Mutating a minibinder against the FAD assembly factor SdhE

The target is the FAD assembly factor SdhE from Candidatus Pelagibacteraceae, or possibly one domain of it.

Target sequence: MNKLDAIKRKIKYRSEYRGIKEMDLLLGSFVKKYINIFDYNELLSLYEILEKDDDVIFKWYTGKKENINIPKNKVSDTLKKFKLK

Starting binder sequence: SKEEEEALKKAEKLLEKIKNDESLSSSDKKQLEEFAEGLIKDMKNGKSSLSEFRLRYEFIMYLYLERKNQ

Here is the predicted structure of the unmutated complex.
């Protein structure tokens, strides 16, 4: 299994097996849309975000202020603007 | 507990607000109702702590406010 396939499997697993049902849906939907669009380095950035606890991600996602626990980059900016539909 | 009962009342009021909000699309209303109903069910069944409940409640409220009047 190459590095790209390995990181995609880790991302899919982390996005589907959270602890909060609504976060499972938000993050799972985001991953489904972008997993084959992001390059390897972007997928690494995505995985770093997914390693945070749900409460950290959610407070960042809904907050108006920047959160130092989530690095500001292309991937986090994309997630911040993502609308669950 | 008393805190759990108050939290549950807030979630039930949120569900009623969603059900009665004509500004929501049919798909948004259905999704938000399912989230609110699931939150209420999990709290009643002892499957959700107060801290988890508050996080889920805030998430549903955030989505509701985002989607009304769109």
């Amino acid at each position: 299994m190459n590095k790209l396939d390995a990181i995609k499997r880790k991302i899919k697993y982390r996005s589907e097996y959270r602890g909060i049902k609504e976060m499972d849906l938000l993050l799972g939907s985001f991953v489904k849309k972008y997993i084959n669009i992001f390059d390897y380095n972007e997928l690494l950035s995505l995985y770093e975000i997914l390693e945070k606890d749900d409460d950290v991600i959610f407070k960042w996602y809904t907050g108006k202020k920047e959160n130092i626990n989530i690095p500001k980059n292309k991937v986090s900016d994309t997630l911040k603007k993502f609308k669950l539909k | 507990s008393k805190e759990e009962e108050e939290a549950l009342k807030k979630a039930e009021k949120l569900l009623e607000k969603i059900k009665n909000d004509e500004s929501l699309s049919s798909s948004d209303k259905k999704q938000l109702e399912e989230f609110a109903e699931g939150l209420i069910k999990d709290m009643k069944n002892g499957k959700s702590s107060l801290s988890e409940f508050r996080l889920r409640y805030e998430f549903i409220m955030y989505l509701y406010l985002e989607r009304k009047n769109q």

Every structure and binding outcome here comes from prediction, and none has been measured.

Step 1. What does L55V+F59Y+E66Q do to the starting binder? Prediction: The combination is expected to be severely damaging. Binder Leu55 originally rests against target Ile20, Asp55 and Phe58, binder Phe59 meets target Glu22, Leu26, Phe58 and Leu84, and binder Glu66 grazes target Lys83. The variant cannot be placed reliably on the target. A shorter side chain or a new hydroxyl may disturb this largely nonpolar patch, but the mutations cannot be judged separately. The starting design remains the parent sequence.

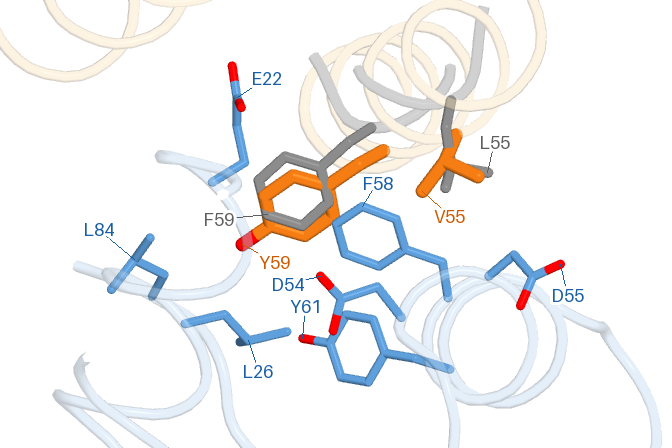
F59Y and L55V near target Glu22, Leu26, Asp55, Phe58 and Leu84, with old side chains gray, new ones orange and target residues blue. These views use one predicted model apiece and draw its polar contacts as dashes; only those that persist from model to model count as bonds in the text.

Step 2. How does the binder fare with Y62V? Prediction: The mutation is predicted to be neutral. Binder Tyr62 lies against target Tyr61 and Thr62, whereas valine reaches only Thr62. The binder shifts, bringing its Ser27, Asp28 and Gln31 onto target Lys83, while its Phe35 leaves target Leu25 and its Leu55 leaves target Ile20 and Asp55. These gains and losses may cancel, and the parent sequence stays.

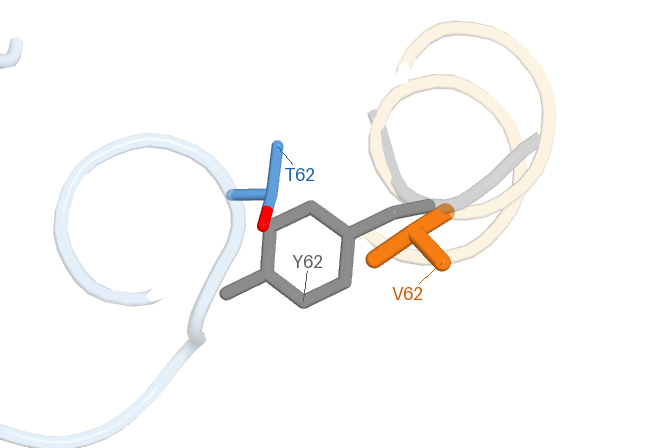
Y62V beside target Thr62, with the old binder superimposed on the new pose.

Step 3. What follows from R56Y+E58L+F59W? Prediction: This variant comes out far behind in the prediction, with no dependable binding position. In the parent sequence, binder Arg56 forms a salt bridge with target Glu22, and binder Glu58 and Phe59 both touch target Phe58. Tyrosine cannot supply that charge pair, and tryptophan may be too bulky, though neither explanation is tested alone. The mutations are dropped.

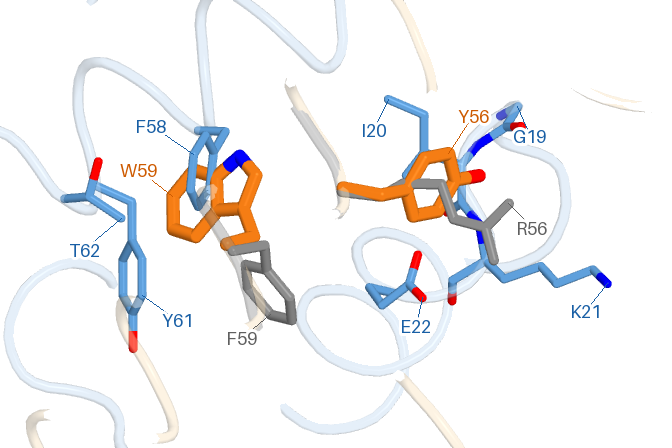
F59W and R56Y near target Ile20, Lys21, Glu22 and Phe58, with the variant superimposed on the earlier pose.

Step 4. Does F35Y+D42N+R56L change the outlook? Prediction: Modelled affinity is much lower, and no convincing complex emerges. Binder Phe35 normally contacts target Glu22, Leu25 and Leu84, while binder Asp42 and Arg56 pair with target Lys21 and Glu22, respectively. Removing those charges while adding a hydroxyl to the ring could cost both attraction and fit. The parent sequence is unchanged.

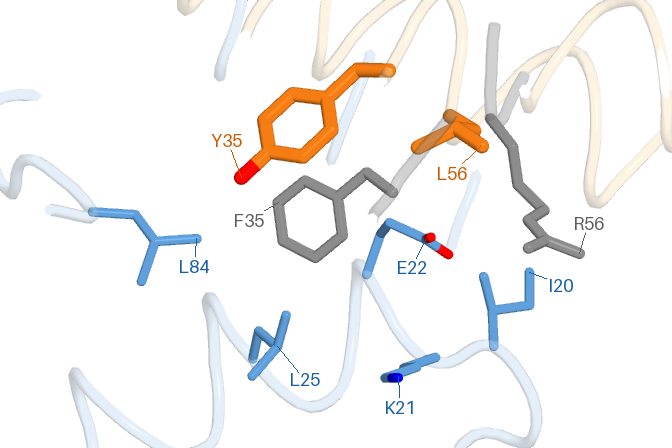
R56L and F35Y with target Ile20, Lys21, Glu22, Leu25 and Leu84.

Step 5. What is the effect of R67M? Prediction: Methionine is predicted to be tolerated, without a gain. Binder Arg67 hydrogen-bonds to the backbone of target Leu84 but sits near the like charge of target Lys85. Methionine gives up the bond and lies against Lys85, and binder Leu63 gains contact with target Leu84. Less repulsion and added packing may offset the lost bond. The parent sequence keeps arginine.

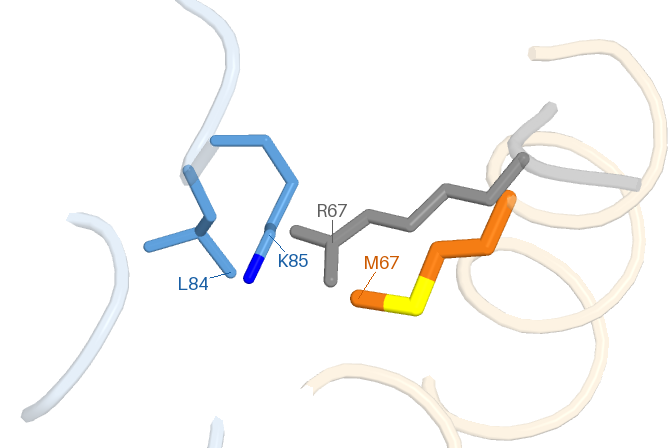
R67M beside target Leu84 and Lys85.

Step 6. How does F59H compare with the parent sequence? Prediction: It is predicted to be strongly deleterious. Binder Phe59 sits among target Glu22, Leu26, Phe58 and Leu84, and with histidine there the binder has no trustworthy placement. Because this is a single mutation, it points to position 59 itself, where a polar ring probably suits the mostly hydrophobic neighbours poorly. Histidine is not kept.

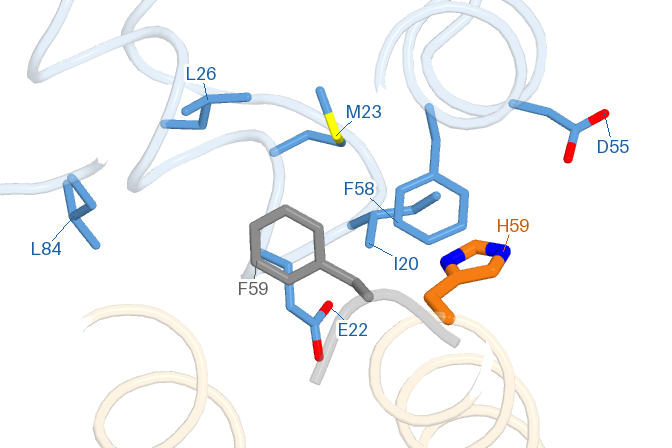
F59H among target Glu22, Met23, Leu26, Phe58 and Leu84.

Step 7. What happens with F59I? Prediction: Computed affinity is much higher. Binder Ile59 retains the contacts with target Glu22 and Phe58 and exchanges target Leu26 and Leu84 for Met23. Binder Phe35, Ile60 and Tyr62 newly reach target Lys21, Glu22 and Phe58, respectively, although binder Asp42 loses its salt bridge to target Lys21. A smaller side chain that is still hydrophobic may let the surrounding helices seat better. This variant becomes the parent sequence.

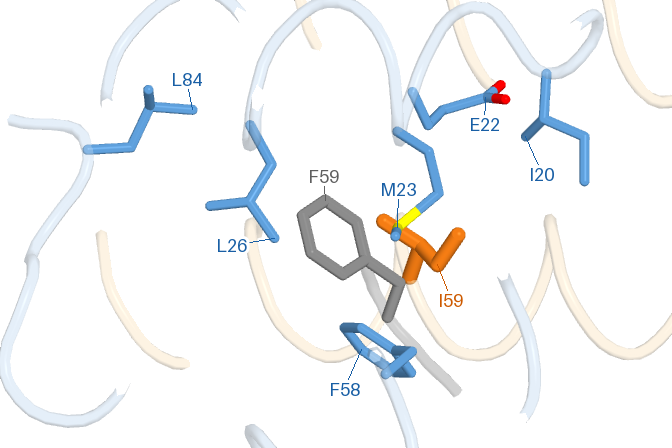
F59I among target Glu22, Met23, Leu26, Phe58 and Leu84.

Step 8. What does L63I do, one helical turn further along? Prediction: The mutation is predicted to be beneficial. Binder Leu63 only brushes target Leu84, whereas isoleucine packs against it. Binder Arg67 also gains a hydrogen bond to the backbone of target Lys85, while binder Glu66 loses a salt bridge to target Lys83. Leucine and isoleucine are isomers, so the advantage probably lies in shape. L63I joins the parent sequence.

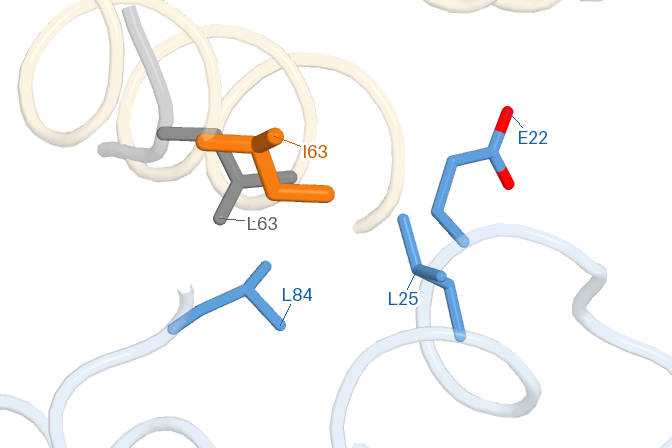
L63I near target Glu22, Leu25 and Leu84.

Step 9. Where does R56L+I60V+Y62H leave the design? Prediction: It falls far behind in the prediction and has no credible bound arrangement. In the parent sequence, binder Arg56 and Ile60 both engage target Glu22, and binder Tyr62 lies against target Phe58, Tyr61 and Thr62, hydrogen-bonding to Tyr61. The missing charge, the reduced nonpolar surface or both could be responsible. None of these mutations is carried forward.

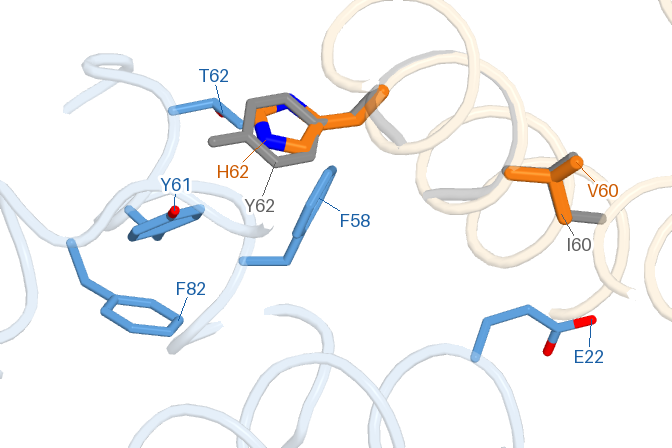
Y62H and I60V near target Glu22, Phe58, Tyr61 and Thr62, with the variant overlaid on the earlier pose.

Step 10. How does the interface respond to I59Q? Prediction: Glutamine is predicted to be highly damaging. Binder Ile59 nestles against target Glu22, Met23 and Phe58, but the variant finds no reliable position. Burying an amide is costly without hydrogen-bond partners, and together with the histidine result this suggests that the site disfavors polar side chains. Isoleucine stays.

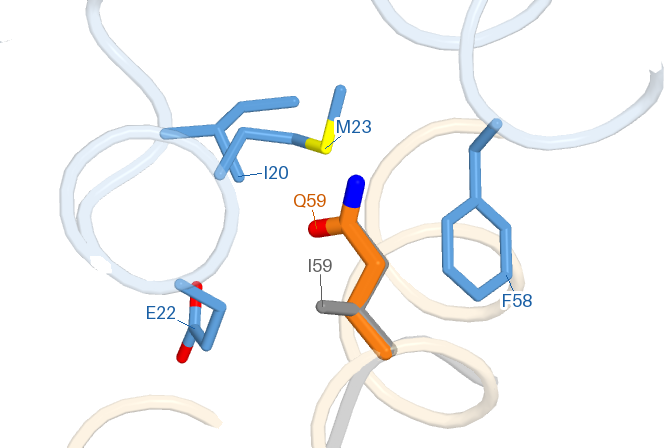
I59Q near target Ile20, Glu22, Met23 and Phe58, with the variant overlaid on the earlier pose.

Step 11. Does E58D make a difference? Prediction: Expected affinity is about the same. Binder Glu58 now only skims target Phe58, and aspartate does likewise. Shortening a peripheral side chain while keeping its charge seems to matter little, and the parent sequence stands.

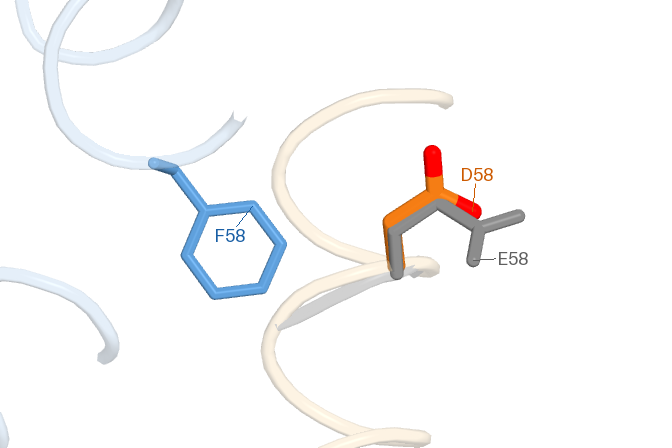
E58D beside target Phe58.

Step 12. What does E66Q do by itself? Prediction: It is predicted to be neutral. Binder Glu66 makes glancing contact with target Lys83 and Leu84, and glutamine grazes just Lys83. With no salt bridge here in the parent sequence, the negative charge appears dispensable. The mutation is not adopted at this step.

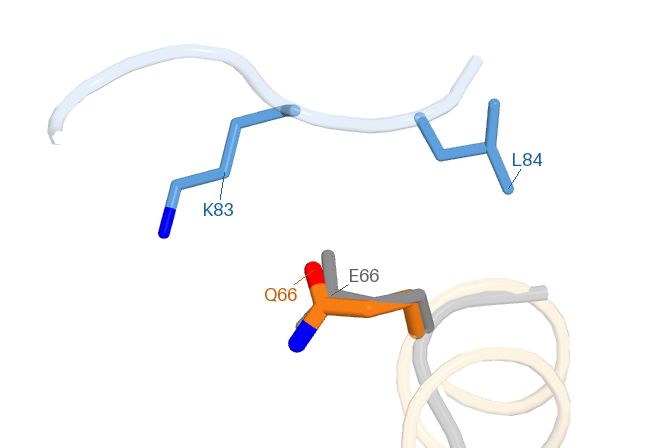
E66Q beside target Lys83 and Leu84.

Step 13. What comes of L55D+E58G+R67Q? Prediction: The set is predicted to be strongly deleterious. Binder Leu55 covers target Ile20, Asp54, Asp55 and Phe58, whereas aspartate loses that packing and puts a negative charge near target Asp55. Binder Gly58 remains marginal to the interface, and binder Gln67 loses the hydrogen bond to the backbone of target Lys85. Repulsion and lost packing are plausible causes, and glycine may loosen the helix, but their shares are unknown. The parent sequence is retained.

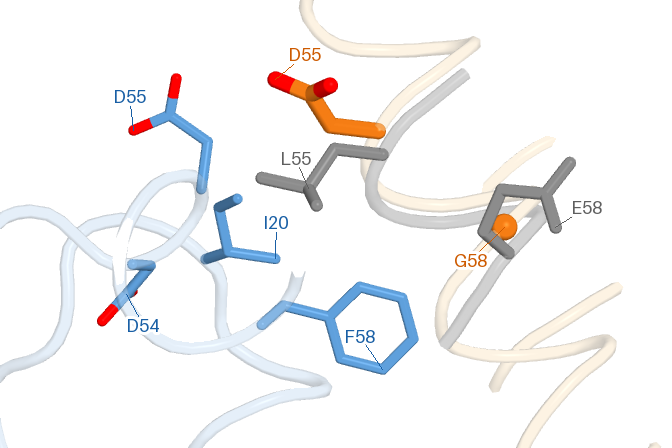
L55D and E58G with target Ile20, Asp54, Asp55 and Phe58.

Step 14. How does E52K+E66Q+R67Y fare? Prediction: It comes out ahead in the prediction. Binder Glu52 has no lasting contact, but lysine hydrogen-bonds to the backbone of target Gly19 and lies along target Ile20. Binder Tyr67 trades arginine's backbone bond for packing against target Leu84 and Lys85. Binder Ile63 also reaches target Glu22 and Leu25, and binder Gln70 meets target Lys85. Since E66Q is neutral alone and remains peripheral, the gain probably comes from E52K, R67Y or both. All three enter the parent sequence.

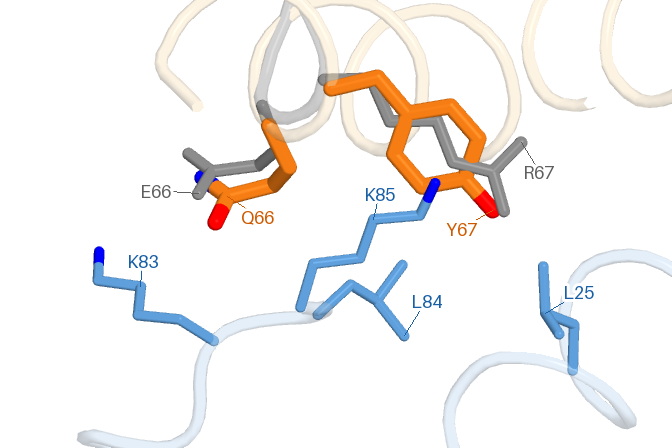
R67Y and E66Q with target Leu25, Lys83, Leu84 and Lys85.

Step 15. What about Q31I, on the binder's second helix? Prediction: The variant comes out level in the prediction. Binder residue 31 only brushes target Leu25, whether glutamine or isoleucine, so it may be too far away for added hydrophobicity to count. A new contact between binder Gln66 and target Leu84 brings no evident advantage, and the mutation is left out.

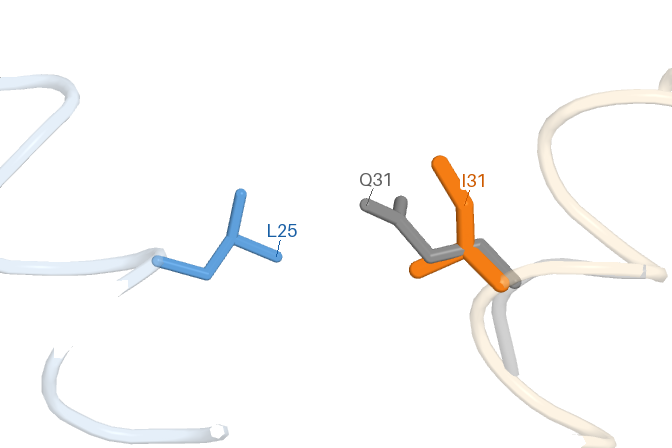
Q31I beside target Leu25.

Step 16. What is the result of I59L? Prediction: Leucine is predicted to be tolerated, performing about as well as isoleucine. Either residue at binder position 59 contacts target Glu22, Met23 and Phe58. This suggests that the site favors a medium-sized aliphatic side chain, with the branching pattern less important. The parent sequence keeps Ile59.

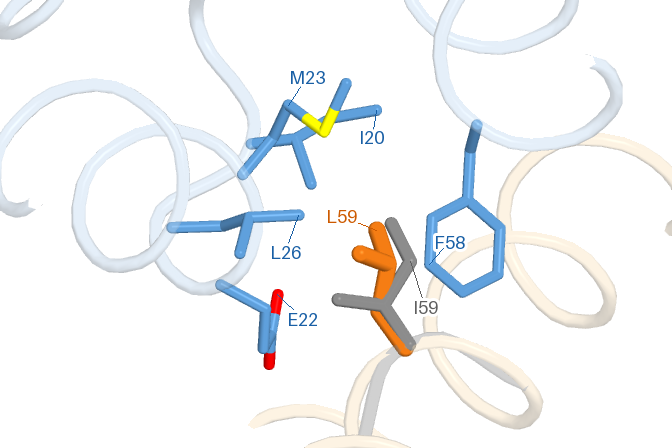
I59L among target Ile20, Glu22, Met23, Leu26 and Phe58.

Step 17. How does F35I+R56L+I60V affect the binder? Prediction: Computed affinity is far lower. Binder Ile35 keeps target Glu22 but loses the ring's contacts with target Lys21 and Leu25. Binder Leu56 still touches target Ile20 but no longer engages target Glu22, which binder Val60 continues to meet. Binder Leu55 also slips off target Ile20 and Asp54. The lost salt bridge and thinner packing may both contribute, and the set is discarded.

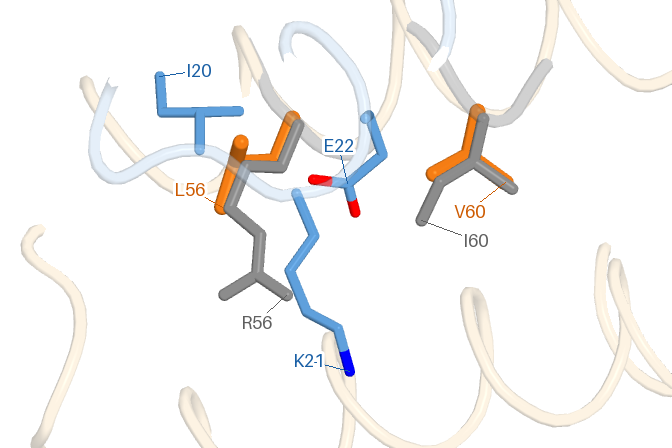
R56L and I60V with target Ile20, Lys21 and Glu22.

Step 18. What does E58M bring? Prediction: The mutation is predicted to be neutral. Methionine at binder position 58 grazes target Phe58 much as glutamate does, so its nonpolar surface apparently goes unused. Binder Ile63 loses contact with target Glu22 and Leu25, and the contacts do not explain why this carries no clear cost. The parent sequence holds.

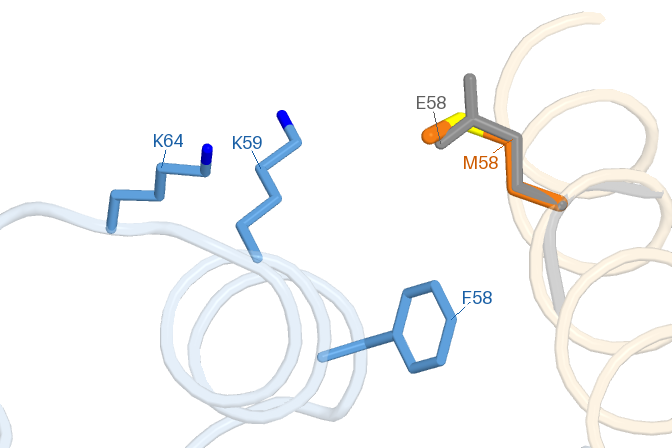
E58M near target Phe58, Lys59 and Lys64.

Step 19. Does Q31E alter the picture? Prediction: Modelled affinity is essentially unchanged. Like binder Gln31, glutamate only skims target Leu25, and its charge finds no partner on the target. The mutation is not taken up.

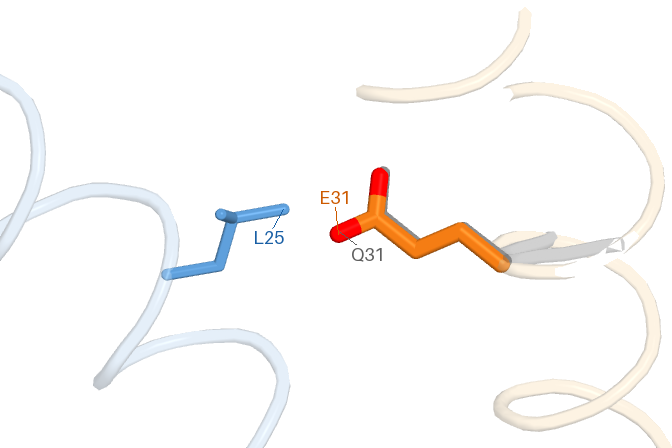
Q31E beside target Leu25.

The best design overall is the parent sequence from step 14, which carries E52K+F59I+L63I+E66Q+R67Y. It comes out far ahead of the starting binder in the prediction, and its interface is modelled with confidence.

Final binder sequence: SKEEEEALKKAEKLLEKIKNDESLSSSDKKQLEEFAEGLIKDMKNGKSSLSKFRLRYEIIMYIYLQYKNQ

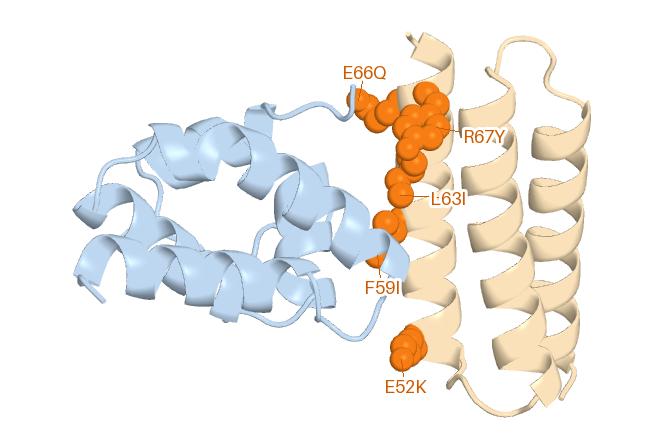
The whole final complex, with the target pale blue, the binder pale orange and the side chains that differ from the start as orange spheres.

What does this target want from a binder? The predictions favor a helix with a mostly hydrophobic face. Binder position 59 gives the clearest lesson: isoleucine or leucine suits the site formed by target Glu22, Met23 and Phe58, phenylalanine does much less well, and polar histidine and glutamine are best avoided. At binder position 63, isoleucine is favored over leucine against target Leu84.

Around this core, the predictions favor keeping binder Leu55 against target Ile20 and Phe58, binder Arg56 paired with target Glu22, and binder Phe35 over target Lys21, Glu22 and Leu25. Every variant that replaces one of them falls far behind, though always alongside other mutations. Removing the arginine or placing an acid near target Asp55 therefore looks risky. Toward the ends of the helix, binder Lys52 and Tyr67 are favored together, offering a long hydrogen-bond donor to target Gly19 and an aromatic ring to target Leu84 and Lys85.

Binder Tyr62 covers target Phe58, Tyr61 and Thr62, although valine is tolerated there in the starting design. Binder Asp28 pairs with target Lys85, but its contribution is untested. Binder positions 31, 58 and 66 lie at the margin, where the single mutations tried leave predicted affinity about the same.